# Nanobody variants against bacterial translation initiation factor IF-1

Translation initiation factor IF-1 is a small bacterial protein that binds the small ribosomal subunit at the start of protein synthesis. The site considered here lay mainly on its β-strands and adjoining loops, where acidic side chains sat beside exposed hydrophobic ones.

Target sequence: MSKQDVIEVEGTVIEPLPNAMFRVELQNGHKVLAHVSGKIRMNFIRILAGDRVMVELSPYDLTRGRIVYRYK

Starting nanobody (VHH) sequence: EVQLVESGGGVVQPGRSLRLSCAASGFTVSSDSMHWVRQAPGKGLEWIGNIKTDGSTKYNPSLKSLVTISRDDSTNTLYLQMNSLRAEDTAIYYCARQEKIYLGGRRFYKISWGKGTLVTVSS

In silico complex, binder last:
Amino acid sequence: MSKQDVIEVEGTVIEPLPNAMFRVELQNGHKVLAHVSGKIRMNFIRILAGDRVMVELSPYDLTRGRIVYRYK
Amino acid sequence: EVQLVESGGGVVQPGRSLRLSCAASGFTVSSDSMHWVRQAPGKGLEWIGNIKTDGSTKYNPSLKSLVTISRDDSTNTLYLQMNSLRAEDTAIYYCARQEKIYLGGRRFYKISWGKGTLVTVSS
Repeated sequence: MSKQDVIEVEGTVIEPLPNAMFRVELQNGHKVLAHVSGKIRMNFIRILAGDRVMVELSPYDLTRGRIVYRYK
Repeated sequence: EVQLVESGGGVVQPGRSLRLSCAASGFTVSSDSMHWVRQAPGKGLEWIGNIKTDGSTKYNPSLKSLVTISRDDSTNTLYLQMNSLRAEDTAIYYCARQEKIYLGGRRFYKISWGKGTLVTVSS
């Protein structure tokens, strides 16, 4: 699969995990593990439990992704 | 309001074919890329494939020979044809709209999910 088939989904951060990871619950109830993107870090955006986020899922493992946006 | 309603699920015997429907309202089904995704009991999400606005399709390589995605603009409905069903195809099947949105000056292709329809492949 190419990167243009990457799935971006909205979710809610459940909890922070070790190694700058987060457990995120998607709208359909499924949970994924996500790290923050470089853009999130470079803009000093903190991610806390309860935050609404956009997660880019890996095309080869839809249980893992990266947080690419935090909703206000 | 935007809604996606999947139907056509149920219990089906191995080796049979099944067509799932996704009735869309609140937008035109051909105006956005549309996806099918499934989740087997106790498993993670699995992407099945998509149909883009120009009608072109792309499929998960592991499912490519078994599935076909199409749409009917006159009924505003997305379809998933599945052939040669196996027990491992037992799952909740979701249709999903891929909507172009802008957040903070960046373009995203946000997925919105239907409620899902259960397919059980069982003898």

All structures and changes in binding were computed by a model that assessed predicted interfaces, and none was measured. Residues are numbered sequentially along each chain, without an antibody numbering scheme. Each candidate was made from the best design so far, called the baseline, and compared with it.

In the starting complex, the binder's CDR3 ran along the target strand spanning I7 to E10 and reached across target M54, V68, Y69 and Y71. Its CDR2 met target D5, while its framework residues Q39, L45, W47 and W113 covered a surface that included target I7, V9, N28, H30 and L62.

## Candidate 1: K58H+G104T

K58H+G104T was predicted to bind much more weakly than the starting design and was set aside. In the baseline, K58 of CDR2 lay against target D5 and formed a salt bridge with it, while G104 of CDR3 only grazed target Y69. The variant could not be placed reliably. Histidine is shorter than lysine and mostly uncharged, so loss of the salt bridge was plausible, but a threonine in place of flexible glycine could also have strained the loop.

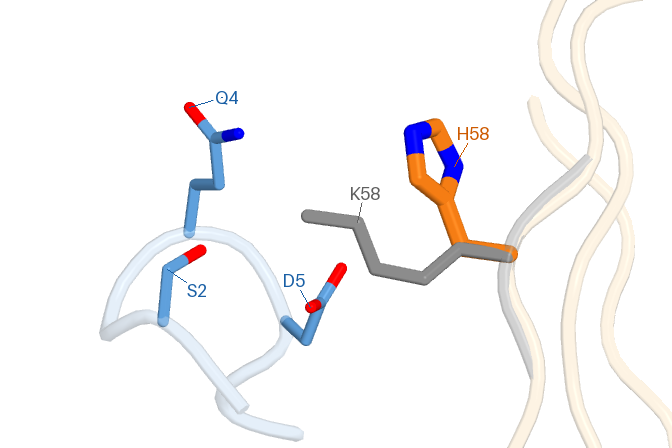
K58H laid onto the baseline pose, with the old side chain in gray, the new one in orange and target S2, Q4 and D5 in blue. Only one of the repeated predictions is pictured each time, with dashes for its possible hydrogen bonds; a bond that most other predictions lack is treated as absent in the text.

## Candidate 2: K58A+F108H

By the model, K58A+F108H was far less likely to bind. Alanine removed the charge that had paired with target D5. Histidine put a polar ring where F108 of CDR3 had rested on target E8, M54, V68 and Y69, a largely hydrophobic patch. No dependable pose emerged, and either mutation could have been responsible.

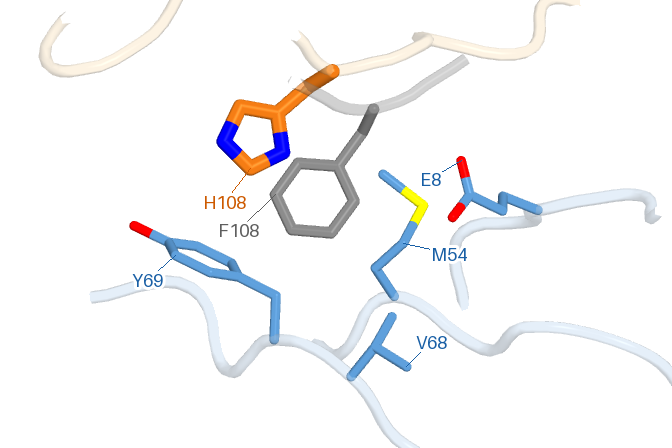
F108H superimposed on the baseline pose, with target E8, M54, V68 and Y69.

## Candidate 3: Y109P

The single mutation Y109P greatly weakened predicted binding. Binder Y109, in CDR3, had used its backbone to hydrogen bond to target E8. Proline lacks an amide hydrogen and restricts backbone geometry, so it may have disturbed the fit of this segment along the target strand, although the variant's pose was too uncertain to confirm that.

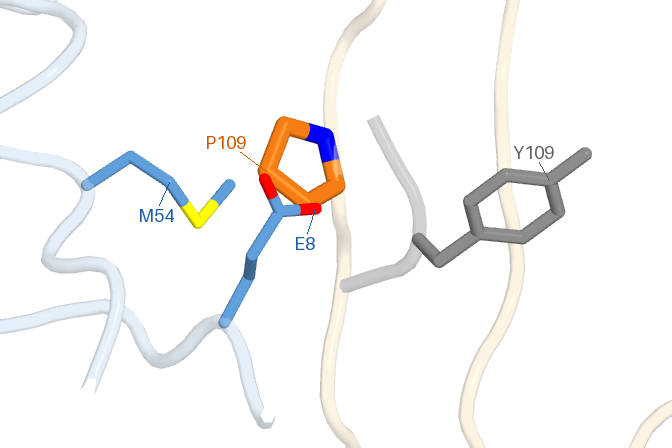
Y109P laid onto the baseline pose beside target E8 and M54.

## Candidate 4: L103Y+Y109N

L103Y+Y109N was about as likely to bind as the baseline, by the model, and was not carried forward. Tyrosine at CDR3 position 103 lay against target Y69 and Y71, as leucine had. Binder N109 kept the backbone hydrogen bond to target E8 and added a bond between the two main chains. Elsewhere, binder V37 and W47 gained contact with target L62, while binder F108 lost contact with target V68.

The result suggested that position 103 could accept an aromatic ring and that position 109 did not require one, though opposing effects of the two mutations could have cancelled.

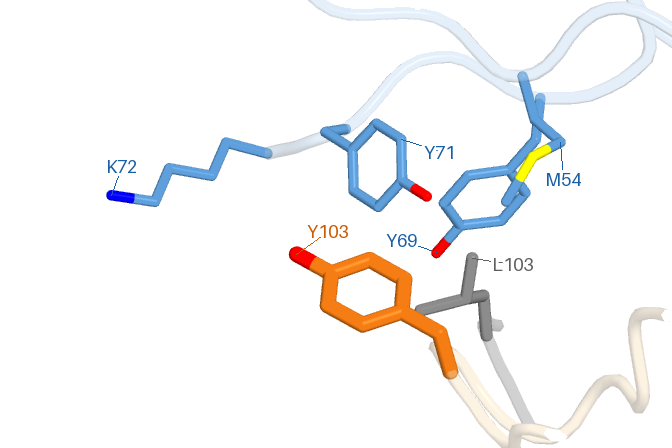
L103Y with target M54, Y69, Y71 and K72.

## Candidate 5: Y109V

With Y109V, the nanobody was predicted to bind much more weakly. Its placement became uncertain, leaving the fate of the backbone hydrogen bond to target E8 unknown. Valine can make the same backbone bonds as tyrosine, so the contacts did not explain the loss. Since asparagine had been tolerated in candidate 4, one possibility was that valine, like proline, constrained the main chain unfavorably here.

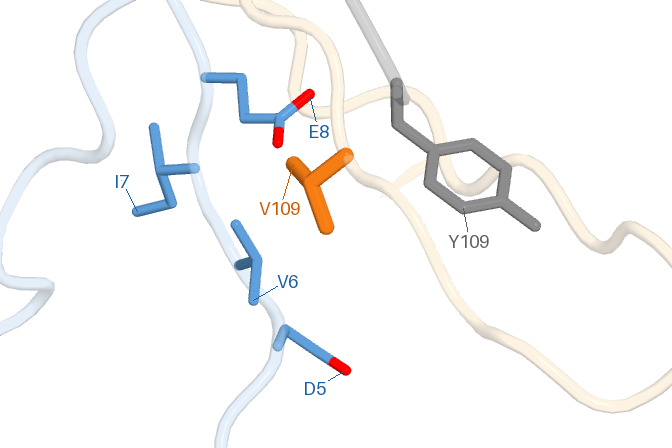
Y109V with target D5, V6, I7 and E8.

## Candidate 6: F108L

F108L made binding far less likely, by the model. Leucine preserved the hydrophobic character of the residue facing target E8, M54, V68 and Y69, yet no trustworthy complex resulted. Hydrophobicity alone therefore seemed insufficient, perhaps because a shorter, branched side chain could not cover the patch as the flat phenyl ring had.

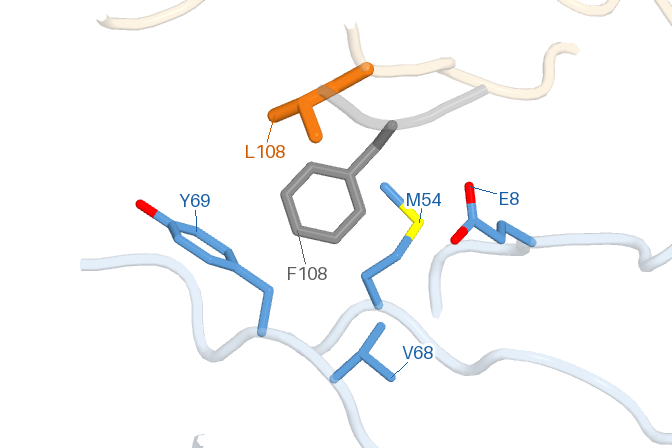
F108L overlaid on the baseline pose among target E8, M54, V68 and Y69.

## Candidate 7: Q98M+L103W

Predicted binding was much weaker for Q98M+L103W. In the baseline CDR3, Q98 had only brushed target V6, and L103 had leaned on target Y69 and Y71. The new contacts could not be assigned with confidence. Methionine removed a polar amide and tryptophan added considerable bulk, but their effects could not be separated.

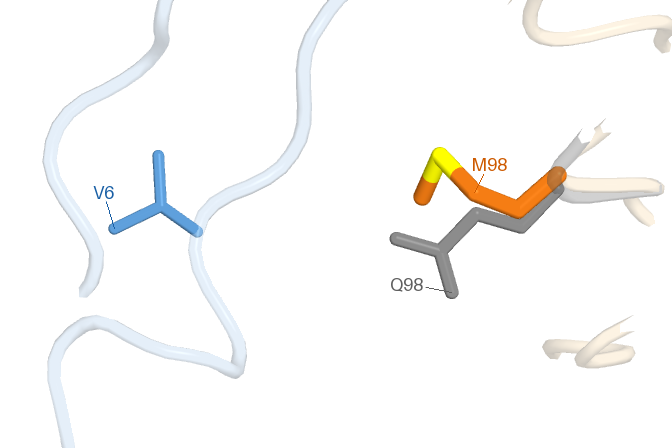
Q98M laid onto the baseline pose near target V6.

## Candidate 8: K58R+I101V

The model rated K58R+I101V far less likely to bind. Both mutations were conservative: arginine retained the positive charge that had paired with target D5, and valine shortened a CDR3 residue that scarcely reached target M54. Even so, the variant had no well-defined pose. The salt bridge may have depended on lysine's geometry, or binder I101 may have supported the loop, but the contacts offered no clear explanation.

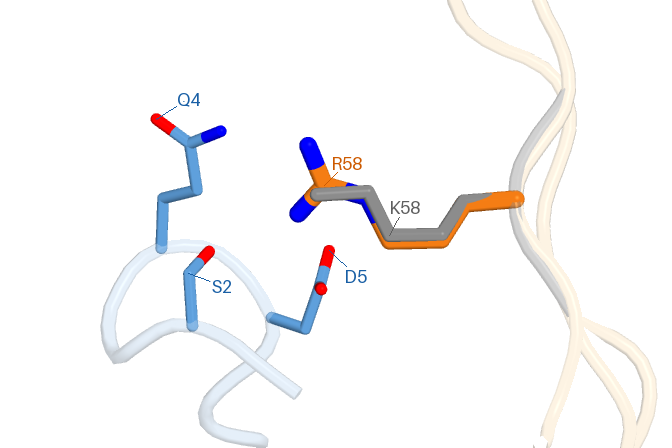
K58R superimposed on the baseline pose, with target S2, Q4 and D5.

## Candidate 9: F108Y

F108Y was predicted to bind much more weakly than the baseline. It added only a hydroxyl group to the ring that had contacted target E8, M54, V68 and Y69, but the modelled arrangement became unreliable. The hydroxyl may have lacked room or a hydrogen-bonding partner in this patch. An aromatic ring was evidently not enough in itself.

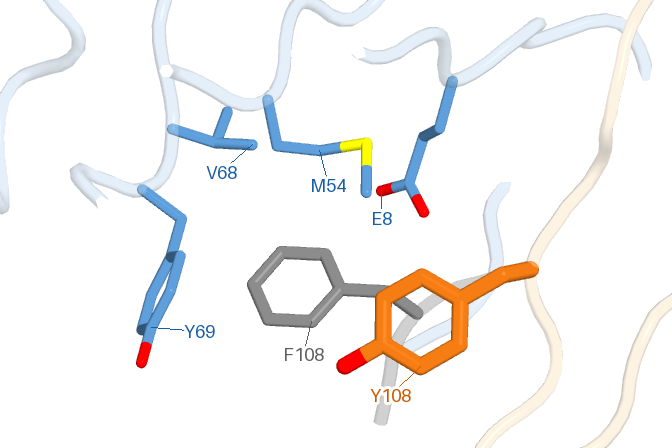
F108Y with target E8, M54, V68 and Y69.

## Candidate 10: F108M

F108M weakened predicted binding, though less severely than leucine or tyrosine at the same position. Methionine is nonpolar and flexible, and it may have reproduced part of the phenyl ring's fit against target M54 and Y69. That reading remained tentative because its pose was also uncertain, and phenylalanine was retained.

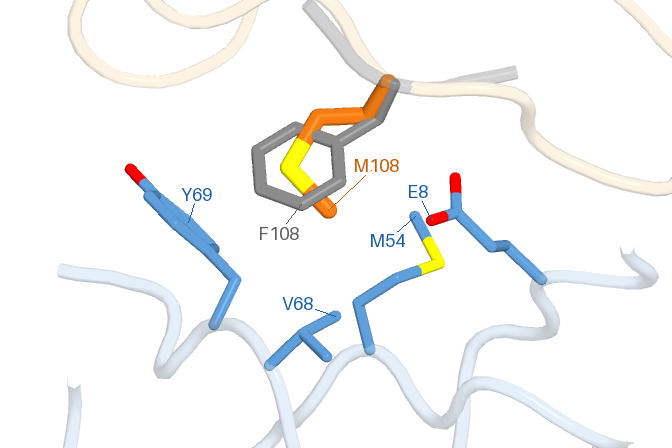
F108M beside target E8, M54, V68 and Y69.

## Candidate 11: Q98F

The Q98F candidate was far less likely to bind, by the model, so the starting design remained the baseline. Binder Q98 had made only marginal contact with target V6, which did not account for so large an effect, and the variant yielded no reliable pose. A rigid, bulky ring at the base of CDR3 might have crowded the interface or altered the loop's shape.

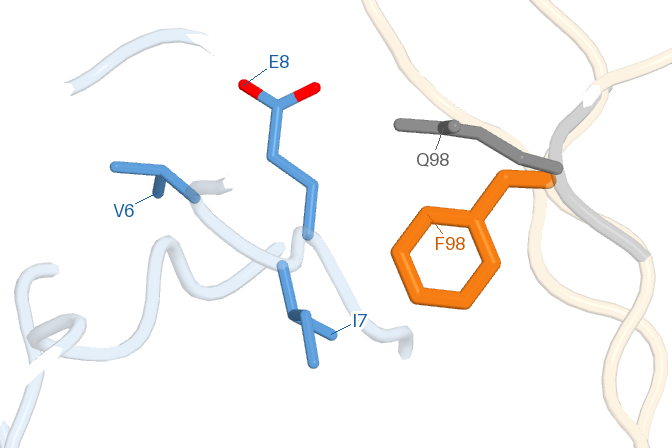
Q98F laid onto the baseline pose near target V6, I7 and E8.

## Candidate 12: I111F

I111F was predicted to bind more tightly and became the new baseline. Binder I111, in CDR3, had lain against target I7, E8 and V9, with a main-chain hydrogen bond to E8. Phenylalanine kept that bond and the contacts with I7 and V9, but no longer packed against E8.

The interface also shifted elsewhere. Binder G104 gained a backbone hydrogen bond to target Y69, and binder W113 gained contact with target L26 and a backbone hydrogen bond to target Q27. Binder F108 lost its contact with target V68. The ring suited its hydrophobic neighbors, but the benefit may have come from this broader reseating of the nanobody.

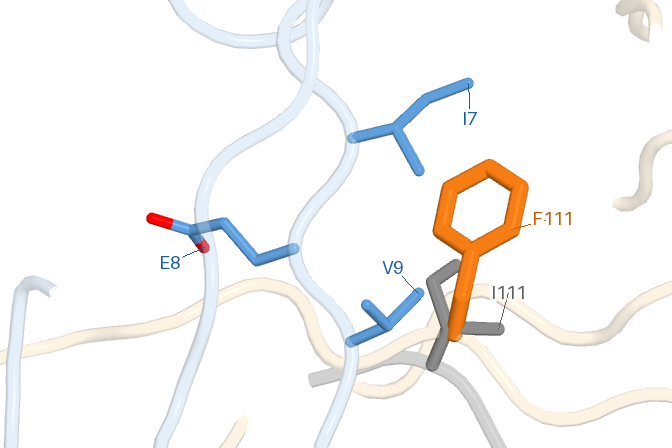
I111F with target I7, E8 and V9.

## Candidate 13: F108M+K110Y

Added to the baseline carrying F111, F108M+K110Y made binding far less likely, by the model. Binder F108 had covered target E8, M54 and Y69, while K110 of CDR3 had formed a salt bridge with target E10 and rested on M54. The variant could not be positioned with confidence. F108M had already been unfavorable alone in the starting design, and removing the charge opposite E10 probably added to the cost, although K110Y was not tested separately.

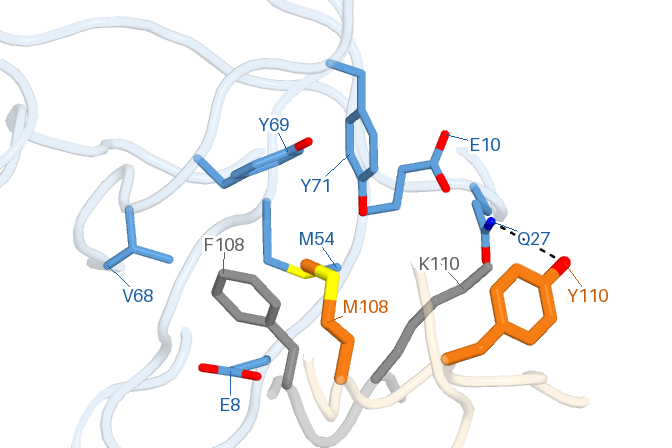
F108M+K110Y with target E8, E10, Q27, M54, V68, Y69 and Y71.

## Candidate 14: L103D

Much weaker binding was predicted for L103D. The binder's leucine had supplied a nonpolar surface to the rings of target Y69 and Y71, and no convincing pose was found with aspartate. A short, charged side chain would cover those rings poorly and be costly to remove from water. This interpretation also fitted the tolerance of tyrosine in candidate 4.

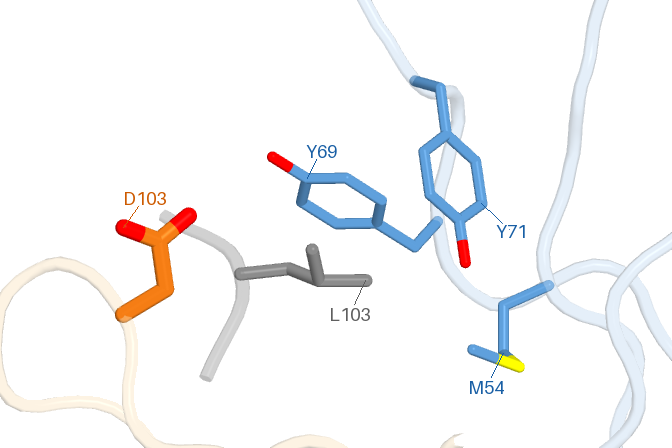
L103D overlaid on the baseline pose, with target M54, Y69 and Y71.

## Candidate 15: F108T

By the model, F108T left the nanobody far less likely to bind. The ring that had spanned target E8, M54 and Y69 gave way to a small, polar, branched side chain whose contacts could not be established. Together with the earlier substitutions, this suggested that the patch favored phenylalanine's particular combination of size, flatness and low polarity.

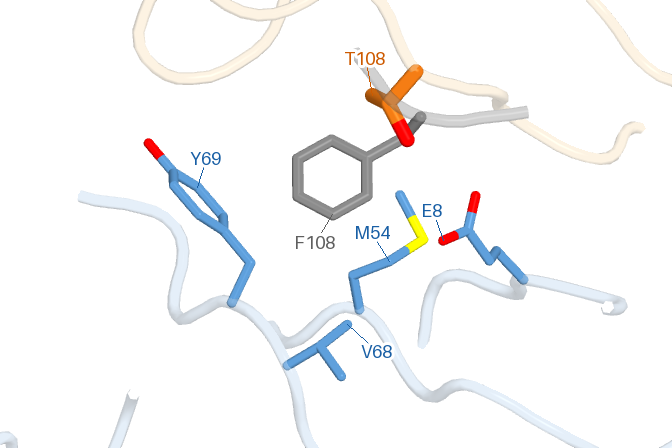
F108T laid onto the baseline pose among target E8, M54, V68 and Y69.

## Candidate 16: K58E

K58E was predicted to bind much more weakly. It reversed the charge of the CDR2 residue that had formed a salt bridge with target D5, and the resulting complex was poorly defined. Replacing attraction with repulsion was the likely cause. Unlike the earlier paired mutations, this one isolated position 58, although it did not show how a neutral residue alone would fare.

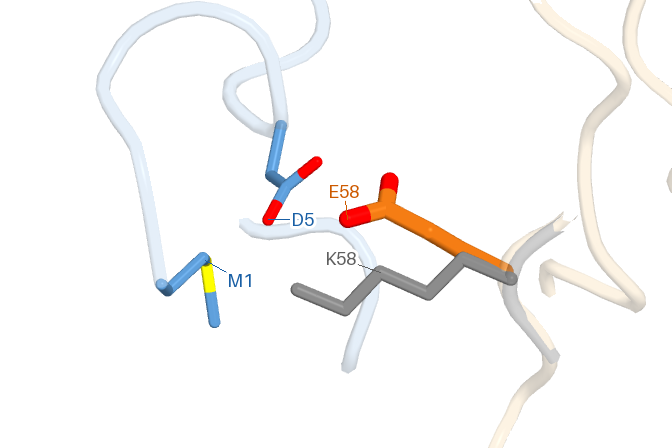
K58E superimposed on the baseline pose near target M1 and D5.

## Candidate 17: Q98E+L103E

For Q98E+L103E, the model indicated that binding was far less likely. Binder Q98 had been at the edge of contact with target Q4 and V6, and binder L103 had sat against target Y69 and Y71. Neither glutamate could be located reliably. The outcome echoed L103D, but a negative charge at position 98 might also have been unfavorable near the target segment bearing D5 and E8.

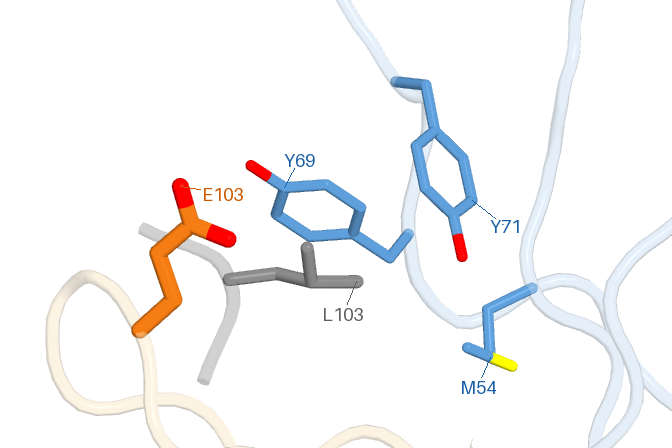
L103E laid onto the baseline pose beside target M54, Y69 and Y71.

## Candidate 18: K110R+F111L

K110R+F111L was predicted to bind more tightly than the baseline, and both mutations were kept. Binder R110 preserved the salt bridge with target E10 and the contact with M54. Binder L111 retained the main-chain hydrogen bond to target E8 and the contact with I7, but lost that with V9. Elsewhere, binder Q39 regained packing against target H30, and binder Q98 formed a hydrogen bond to the backbone of target V6.

Arginine's broad charged group may have paired better with E10, or the smaller leucine may have let neighboring residues settle closer. Neither mutation could be credited alone.

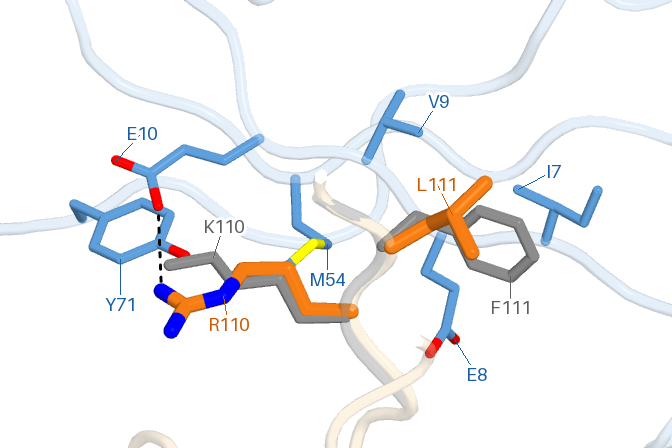
K110R+F111L with target I7, E8, V9, E10, M54 and Y71.

## The resulting design

Candidate 18 was the best design overall. It differed from the start by K110R+I111L and was predicted to bind much more tightly than that design, with an interface modelled at moderate confidence.

Final sequence: EVQLVESGGGVVQPGRSLRLSCAASGFTVSSDSMHWVRQAPGKGLEWIGNIKTDGSTKYNPSLKSLVTISRDDSTNTLYLQMNSLRAEDTAIYYCARQEKIYLGGRRFYRLSWGKGTLVTVSS

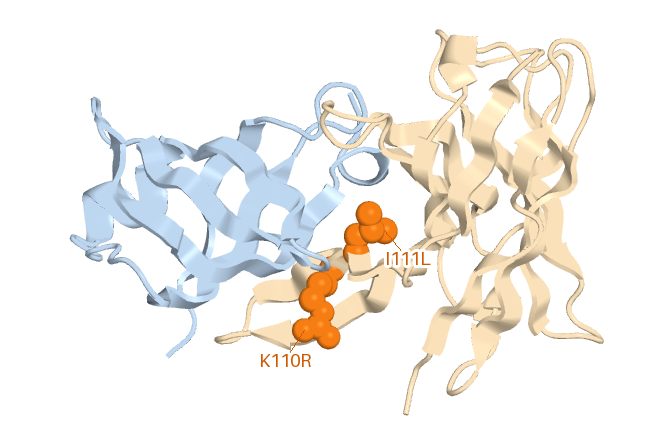
The whole final complex, with the target in pale blue, the binder in pale orange and the side chains changed by K110R+I111L as orange spheres.

## What the predictions favored against IF-1

The predictions favored a CDR3 whose backbone hydrogen bonded to target E8 at binder positions 109 and 111, with positive charges facing the acidic residues on either side. Lysine at binder position 58 paired with target D5, and lysine or arginine at 110 paired with target E10. Position 111 accommodated several hydrophobic side chains against target I7: phenylalanine outperformed isoleucine beside K110, and leucine together with R110 did best.

On the adjoining hydrophobic surface, phenylalanine at binder position 108 was preferred over every replacement tried against target M54 and Y69. Leucine at 103 suited target Y69 and Y71, with tyrosine tolerated alongside Y109N. Glutamine at binder position 98 offered a hydrogen bond to the backbone of target V6. Binder framework residues Q39, L45, W47, Y94 and W113 completed the interface around target H30 and L62, but were not varied.

The predictions argued against acidic residues at binder positions 58 and 103, phenylalanine at 98, proline or valine at 109, and even conservative replacements of F108.